Engineer: What surface does this minibinder cover on its target, a DUF4031 domain-containing protein from Pseudomonadota?

The target sequence is: MAVYVDSEEILWRGKLWCHLAADTLDELHSFASRLGLRKSWFQSKGYPHYDVTVSVRERALRMGAIDADRETIVGRCKQLKMELRQQVLRQQVLALA

The 84-residue starting binder is: NPHEFRLPFRVNEDYEFELIFIDGRLSVRQLTRDRPLDVTLEDDGDVITVTVEGRTVTVSADDPPSTVKDRIFDAIEAIVRELQ

Computed backbone of the complex, before any changes:
Amino acid sequence: MAVYVDSEEILWRGKLWCHLAADTLDELHSFASRLGLRKSWFQSKGYPHYDVTVSVRERALRMGAIDADRETIVGRCKQLKMELRQQVLRQQVLALA
Amino acid sequence: NPHEFRLPFRVNEDYEFELIFIDGRLSVRQLTRDRPLDVTLEDDGDVITVTVEGRTVTVSADDPPSTVKDRIFDAIEAIVRELQ
Repeated sequence: MAVYVDSEEILWRGKLWCHLAADTLDELHSFASRLGLRKSWFQSKGYPHYDVTVSVRERALRMGAIDADRETIVGRCKQLKMELRQQVLRQQVLALA
Repeated sequence: NPHEFRLPFRVNEDYEFELIFIDGRLSVRQLTRDRPLDVTLEDDGDVITVTVEGRTVTVSADDPPSTVKDRIFDAIEAIVRELQ
């Protein structure tokens, strides 16, 4: 189980931003918490991820995150999106019970 | 271009907007034309002021870019629902 960070940079407010993803939601949130990210920064409306600055990316790599290309990040985000959808469906089924 | 985006966002059957990030600048336009609203974004460096028909909501610009995007969408949605 692993955490990934890319180098696809966006310039926003004078800083360069990249993406943090993982194999599972639990791993992503746990790793993000260790980086000092707020859970409220979790992107859940699109492909699930956190935005990280280049300096935070460097810290993530030192903590064991895998430097990943765009295809790997997108693939993991798609897997995370499926996990989120399964959580929502499970909650809806339980609510009907 | 991975550094630019155009994101459609729908509030309801009557109102759809597009958030545009091009050349480091955020703007918004309405996609639905039947019931036009006066919608603007103003960025002063610290906050982004979202204005819809003279009603305003401020959004912190210090947050990560995906977070700021989501909060802009939430602000527009909230005002549009008040107008209805």

Analyst: It covers a patch of strands and loops, where the target's Trp12, Trp17 and Trp41 offer aromatic surfaces and its Arg13, Lys45 and Asp51 offer charges. All structures and binding effects discussed here are computed, and none is measured. Each variant is compared with the parent sequence, meaning the best design so far.

Engineer: Do Phe21Ile and Thr67Val together leave the binder's affinity intact?

Analyst: Yes, predicted affinity is about the same, and the parent sequence stays. In strand 2, Phe21 rests against target Trp12, whereas Ile21 only grazes target Ile10 and Leu11. In the helix, Val67 keeps the similarly shaped threonine's contact with target Trp41.

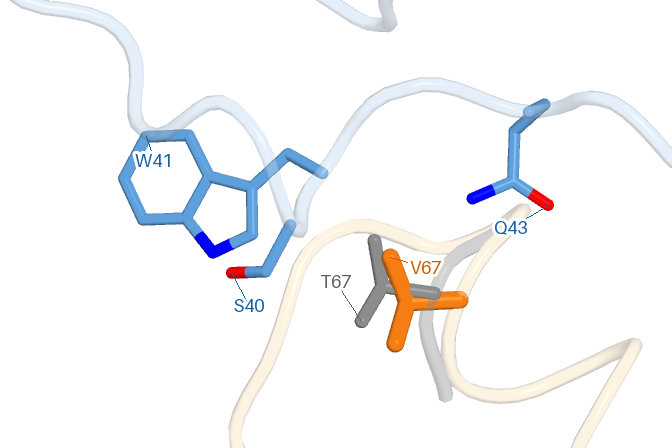
Thr67Val is shown with target Ser40, Trp41 and Gln43, with the old side chain gray, the new one orange and target residues blue. Each close-up shows one of several predicted models, with close polar atoms joined by dashes; the text counts only contacts that most of the models share.

Engineer: Is the variant with Ser66Asn and Asp70Asn predicted to be the better binder?

Analyst: No, it is predicted worse. In the helix, Ser66 hydrogen-bonds to target His49 and Asp51, and Asp70 lies against target Lys45. The variant cannot be placed reliably, so its contacts are unknown. A longer side chain may not fit the serine's site, but either mutation could be responsible.

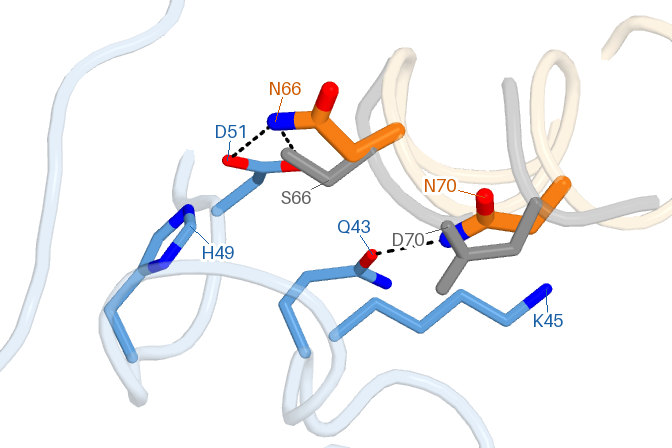
Ser66Asn and Asp70Asn are shown with target Gln43, Lys45, His49 and Asp51.

Engineer: Would Phe21Ile alone outcompete the parent sequence for the target?

Analyst: Plausibly not; they look evenly matched in the predictions. Ile21 only brushes target Leu11 and Trp12, suggesting that phenylalanine's fuller contact with Trp12 is dispensable.

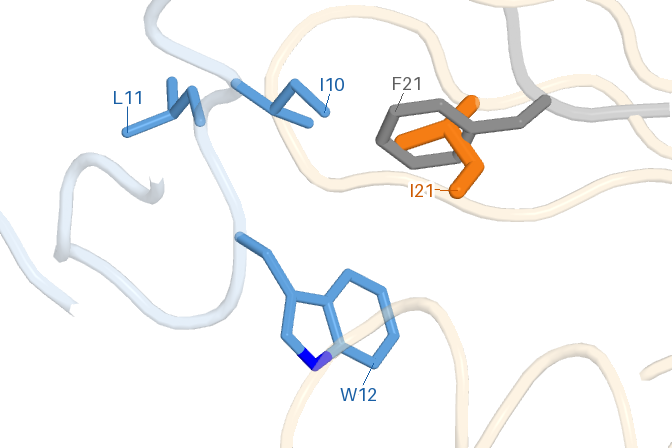
Phe21Ile is shown with target Ile10, Leu11 and Trp12.

Engineer: Would Asp43Leu help or hurt the interaction?

Analyst: It is predicted to help, and it joins the parent sequence. Asp43, in strand 4, forms a salt bridge with target Arg13, which leucine hardly reaches. Binder Asp46 takes over that bridge, and binder Asp63 gains a hydrogen bond to target Trp41. The arginine may be better served by its new partner.

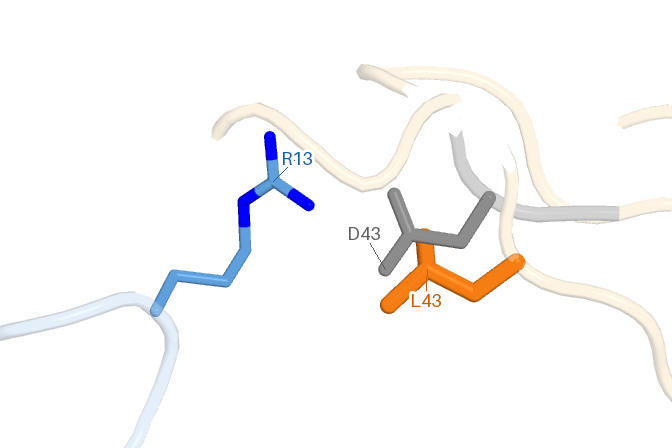
Asp43Leu is shown with target Arg13.

Engineer: Do Pro2Leu and Pro64His strengthen or weaken the complex?

Analyst: They weaken the modelled complex. Loop position 2 has no stable target contact either way. His64, in the loop before the helix, keeps proline's contacts with target Trp17, Trp41 and Asp51 and bonds to the Asp51 backbone. However, the binder shifts and its Asp63 loses hydrogen bonds to target Trp12 and Trp41, which may outweigh that gain.

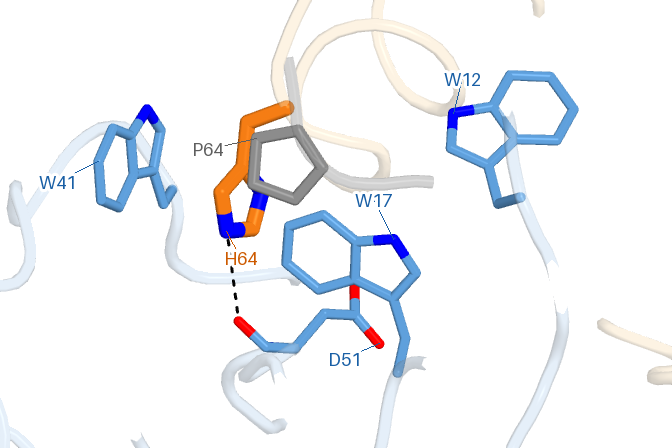
Pro64His is shown with target Trp12, Trp17, Trp41 and Asp51.

Engineer: Before I put Thr67Ala on the order sheet, does it hurt binding?

Analyst: No, it is predicted to be essentially neutral, and it is not carried forward. This helix position trades a hydrogen bond to target Gln43 for packing against target Trp41, so its hydroxyl seems optional.

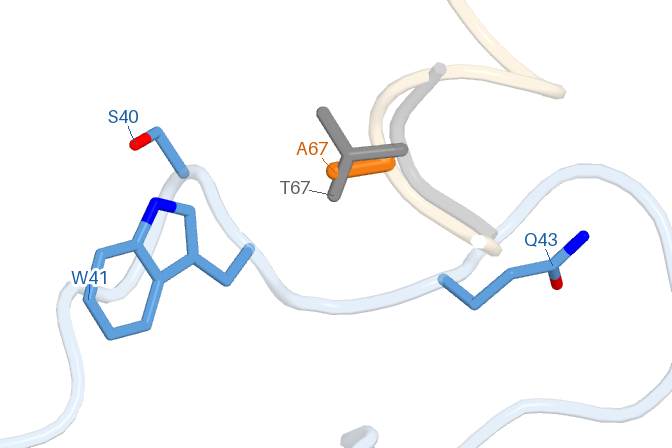
Thr67Ala is shown with target Ser40, Trp41 and Gln43.

Engineer: Do Asp46Gly and Pro65Val leave affinity intact?

Analyst: No, predicted affinity drops. Gly46 gives up the loop's salt bridge to target Arg13, although binder Asp62 supplies another. At the start of the helix, Val65 still meets target Trp12 and Trp17 but loses proline's contact with target Asp51. Either loss could matter.

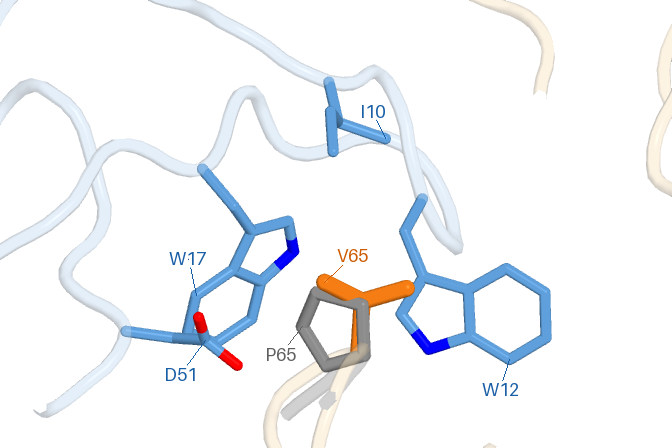
Pro65Val is shown with target Ile10, Trp12, Trp17 and Asp51.

Engineer: Is the variant with Phe5Ser and Phe21Ile predicted to be the better binder?

Analyst: Yes, it is predicted far better and becomes the parent sequence. In strand 1, Phe5 touches target Ile10 and Trp12, while Ser5 touches only Ile10. Ile21 keeps phenylalanine's contact with target Trp12, binder Ile48 joins it, and binder Gly24 forms a backbone-to-backbone hydrogen bond with target Leu11. Less bulk may let the backbones meet. Since Phe21Ile alone looks neutral in the starting binder, the gain probably needs Ser5 or the combination.

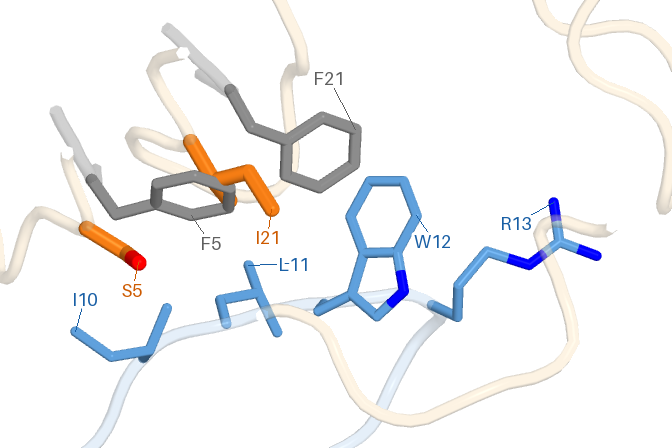
Phe21Ile and Phe5Ser are shown with target Ile10, Leu11, Trp12 and Arg13.

Engineer: Would a variant with His3Tyr and Glu4Asp outcompete the parent sequence?

Analyst: No, it is expected to lose. In the binder's opening loop, His3 lies against target Glu8 and Ile10. Tyr3 bonds to target Asp6 and touches target Glu8, Arg70, Ile73 and Val74. Asp4 loses glutamate's faint contacts, and binder Ser5 leaves target Ile10. The wider reach may come at the cost of the original fit.

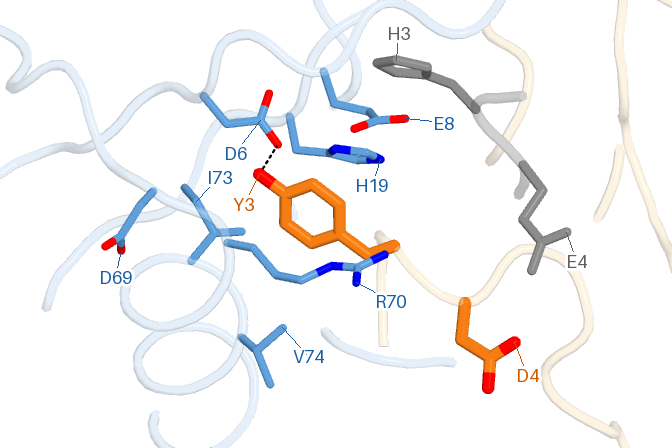
His3Tyr and Glu4Asp are shown with target Asp6, Glu8, Arg70, Ile73 and Val74, with the old binder laid onto the new pose.

Engineer: Would Asp63Lys with Phe73Ala help or hurt?

Analyst: The pair helps in the prediction, and both enter the parent sequence. Loop residue 63 keeps its backbone bond to target Trp12 but loses its bond to target Trp41. In the helix, Ala73 touches target Lys45 as phenylalanine does. Binder Glu77 gains a salt bridge to that lysine, and binder Arg71 bonds to the target's Ser40 backbone. These additions may explain the gain, though neither mutation can be credited alone.

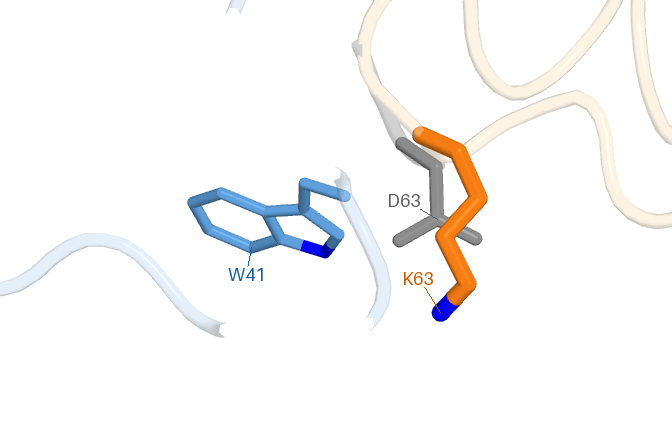
Asp63Lys is shown with target Trp41.

Engineer: Do Glu4Arg and Lys63Arg strengthen or weaken the complex?

Analyst: They are predicted to weaken it greatly. Arg4 loses glutamate's light touch on target Glu8 and Ile10, while Arg63 keeps the backbone bond to target Trp12. Hydrogen bonds to the target backbone at Glu8, Leu11 and Trp41 disappear, suggesting a disturbance beyond the mutated sites.

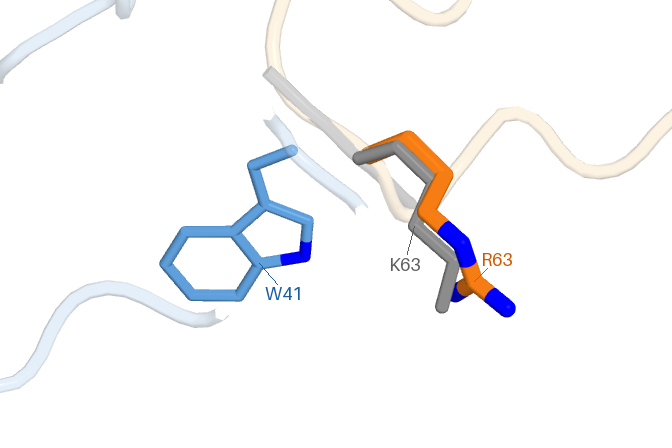
Lys63Arg is shown with target Trp41.

Engineer: Before I order Asp70Trp, does it hurt binding?

Analyst: Yes, predicted binding suffers. In this parent sequence, Asp70 hydrogen-bonds to target Gln43. Tryptophan leans on target Lys45 instead, and binder Arg71 loses its bond to target Ser40. A small polar side chain seems to suit this stretch of helix better.

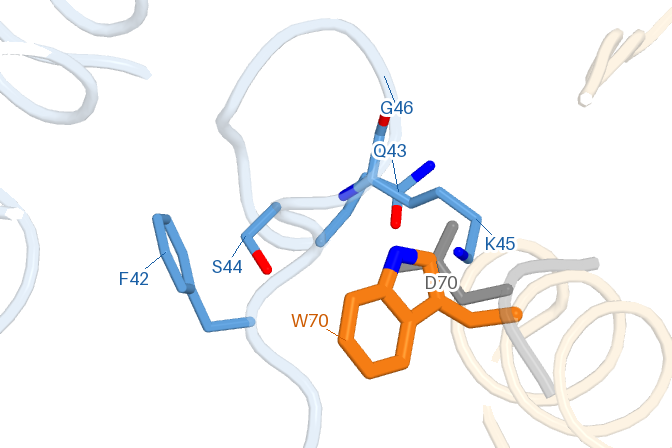
Asp70Trp is shown with the target segment from Phe42 to Gly46.

Engineer: Does Leu26Glu leave affinity intact?

Analyst: No, computed affinity drops sharply. Both side chains reach target Trp12 from strand 3, but glutamate puts a charge against the ring, where shedding water is probably costly. Binder Gly24 also loses its bond to target Leu11.

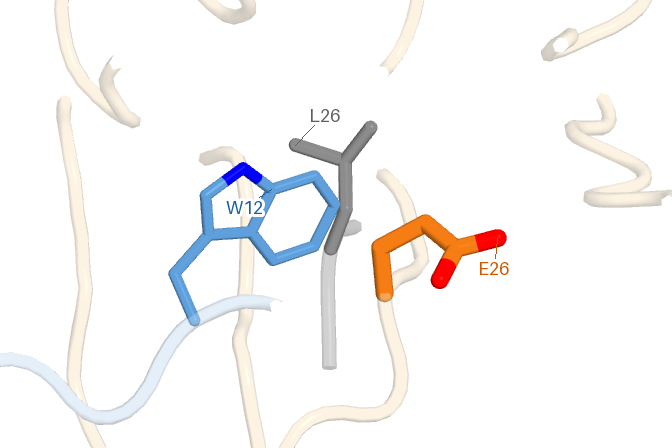
Leu26Glu is shown with target Trp12.

Engineer: Is the Leu43Phe variant predicted to be the better binder?

Analyst: No, it is predicted comparable, so leucine stays. Leu43 only skims target Arg13, and phenylalanine makes no lasting contact. This fits the idea that Asp43Leu acts by removing the aspartate rather than by adding packing.

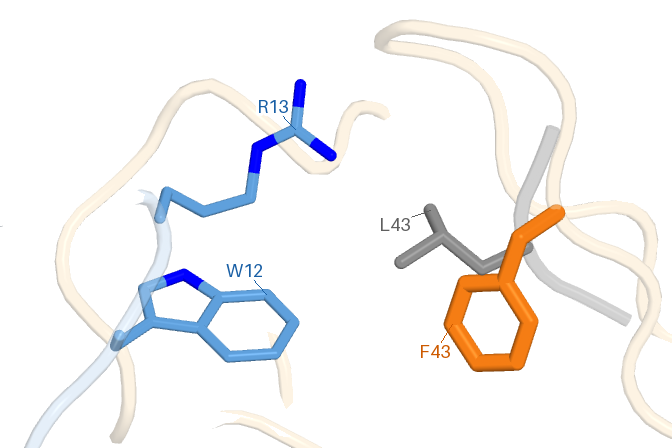
Leu43Phe is shown with target Trp12 and Arg13.

Engineer: Would the Arg81Asp variant outcompete the parent sequence?

Analyst: No, it is expected to lose by a wide margin. Neither residue, late in the helix, makes a stable target contact. Bonds to the target backbone at Glu8, Leu11 and Trp41 vanish elsewhere, but the contacts do not explain why.

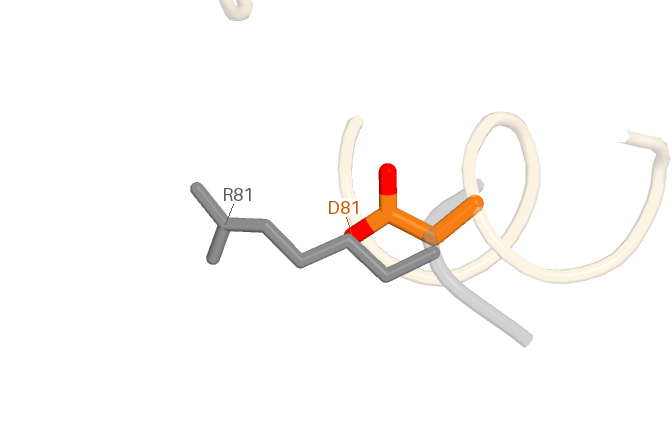
Arg81Asp is shown with no target residue near enough to draw.

Engineer: Would Pro64Trp help or hurt the interaction?

Analyst: It is predicted to hurt badly. Tryptophan meets the same target residues as proline, Trp17, Trp41 and Asp51, yet the binder loses bonds to target Glu8 and Leu11. As the His64 variant also suggests, this site may favor a compact, rigid residue.

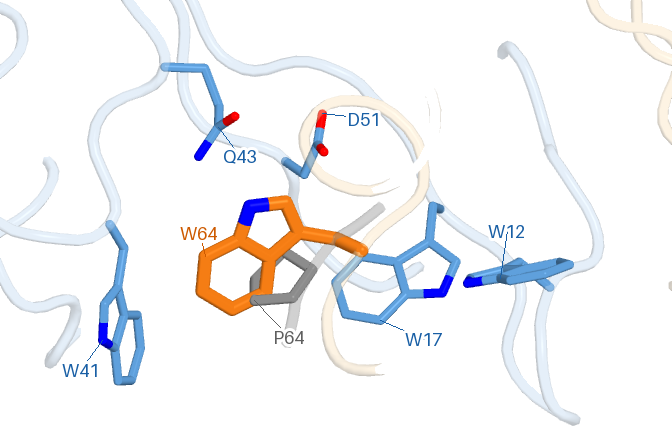
Pro64Trp is shown with target Trp12, Trp17, Trp41, Gln43 and Asp51.

Engineer: Do Ile21Val and Asp46Leu strengthen or weaken the complex?

Analyst: They weaken the modelled complex severely. Val21 still touches target Trp12, but Leu46 cannot keep aspartate's salt bridge with target Arg13. Bonds to the target backbone at Glu8, Glu9 and Leu11 also go. The lost charge is a plausible cause, though the shorter valine may contribute.

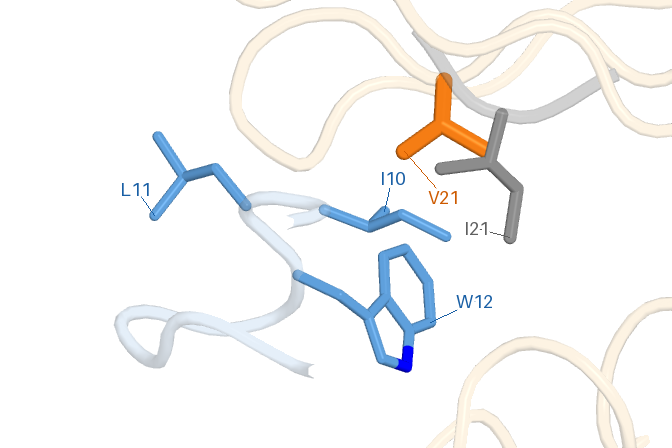
Ile21Val is shown with target Ile10, Leu11 and Trp12.

Engineer: Before Val68Ala and Glu77Met go on the order sheet, does the pair hurt binding?

Analyst: Yes, predicted binding suffers greatly. In the helix, Val68 sits against target Trp12 and Glu77 pairs with target Lys45. Alanine offers less nonpolar surface and methionine has no charge, but the variant's placement is too uncertain to show what replaces those contacts.

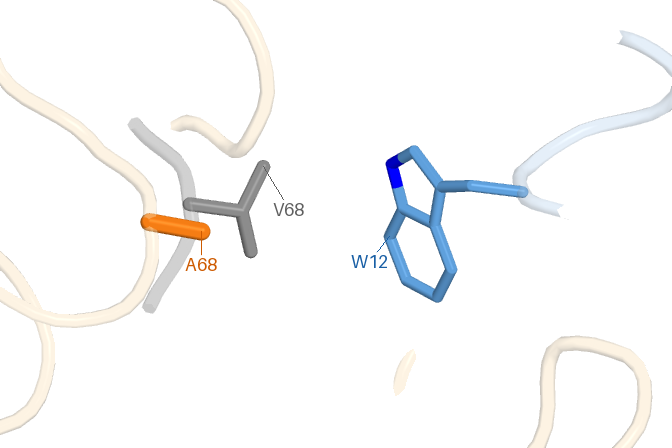
Val68Ala is shown with target Trp12, with the variant laid onto the earlier design's pose.

Engineer: Do Asp74Ser and Glu77Lys leave affinity intact?

Analyst: No, predicted affinity falls steeply. Both helix acids form salt bridges with target Lys45. Ser74 manages only a hydrogen bond to it, while Lys77 has no stable contact and may be repelled by the like charge.

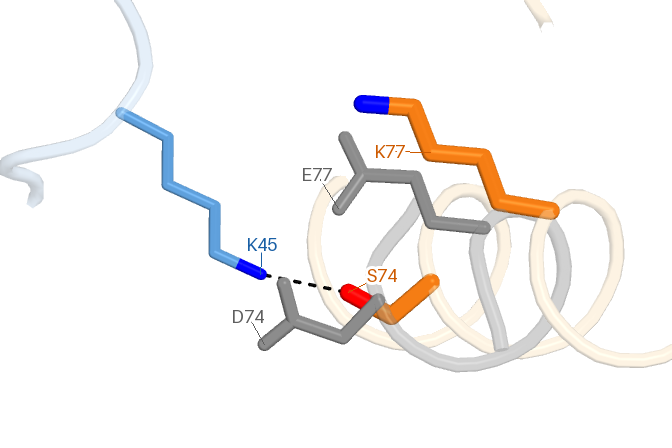
Asp74Ser and Glu77Lys are shown with target Lys45.

Engineer: Which design comes out best overall?

Analyst: The one carrying Phe5Ser, Phe21Ile, Asp43Leu, Asp63Lys and Phe73Ala. It is predicted to bind far better than the start, with a confidently modelled interface.

Its sequence is: NPHESRLPFRVNEDYEFELIIIDGRLSVRQLTRDRPLDVTLELDGDVITVTVEGRTVTVSADKPPSTVKDRIADAIEAIVRELQ

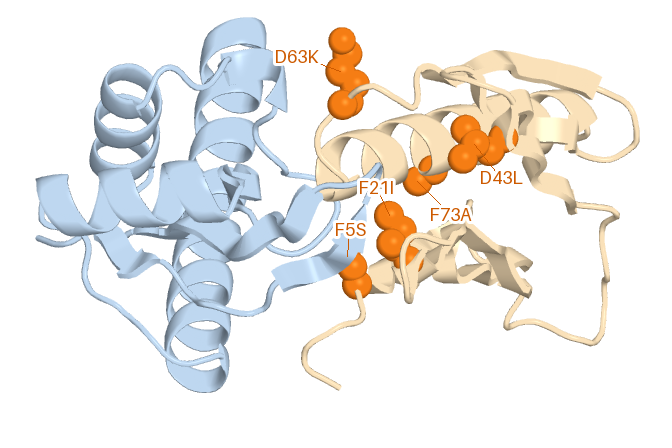
The whole final complex is shown with the target pale blue, the binder pale orange and side chains that differ from the start as orange spheres.

Engineer: What does this target want from a binder?

Analyst: The predictions favor nonpolar side chains around target Trp12, supplied by binder Ile21, Leu26 and Val68, and compact prolines at 64 and 65 against the target's tryptophans. They favor small polar residues nearby, with binder Ser66 bonding to target His49 and Asp51, and binder Asp70 to target Gln43. Acids face the target's positive charges: binder Asp46 meets Arg13, and binder Asp74 and Glu77 meet Lys45. Binder His3 and Gly24 hold the target backbone at Glu8, Glu9 and Leu11.

They also favor reduced bulk at binder positions 5 and 21 together, a nonpolar residue over aspartate at 43, and Lys63 paired with Ala73, while 67 appears tolerant. Many of these preferences rest on paired mutations, so individual roles remain inferences. In the binder, the predictions argue against an acid at 26 or 81, large rings at 64 or 70, and stripping away the acids that face target Lys45.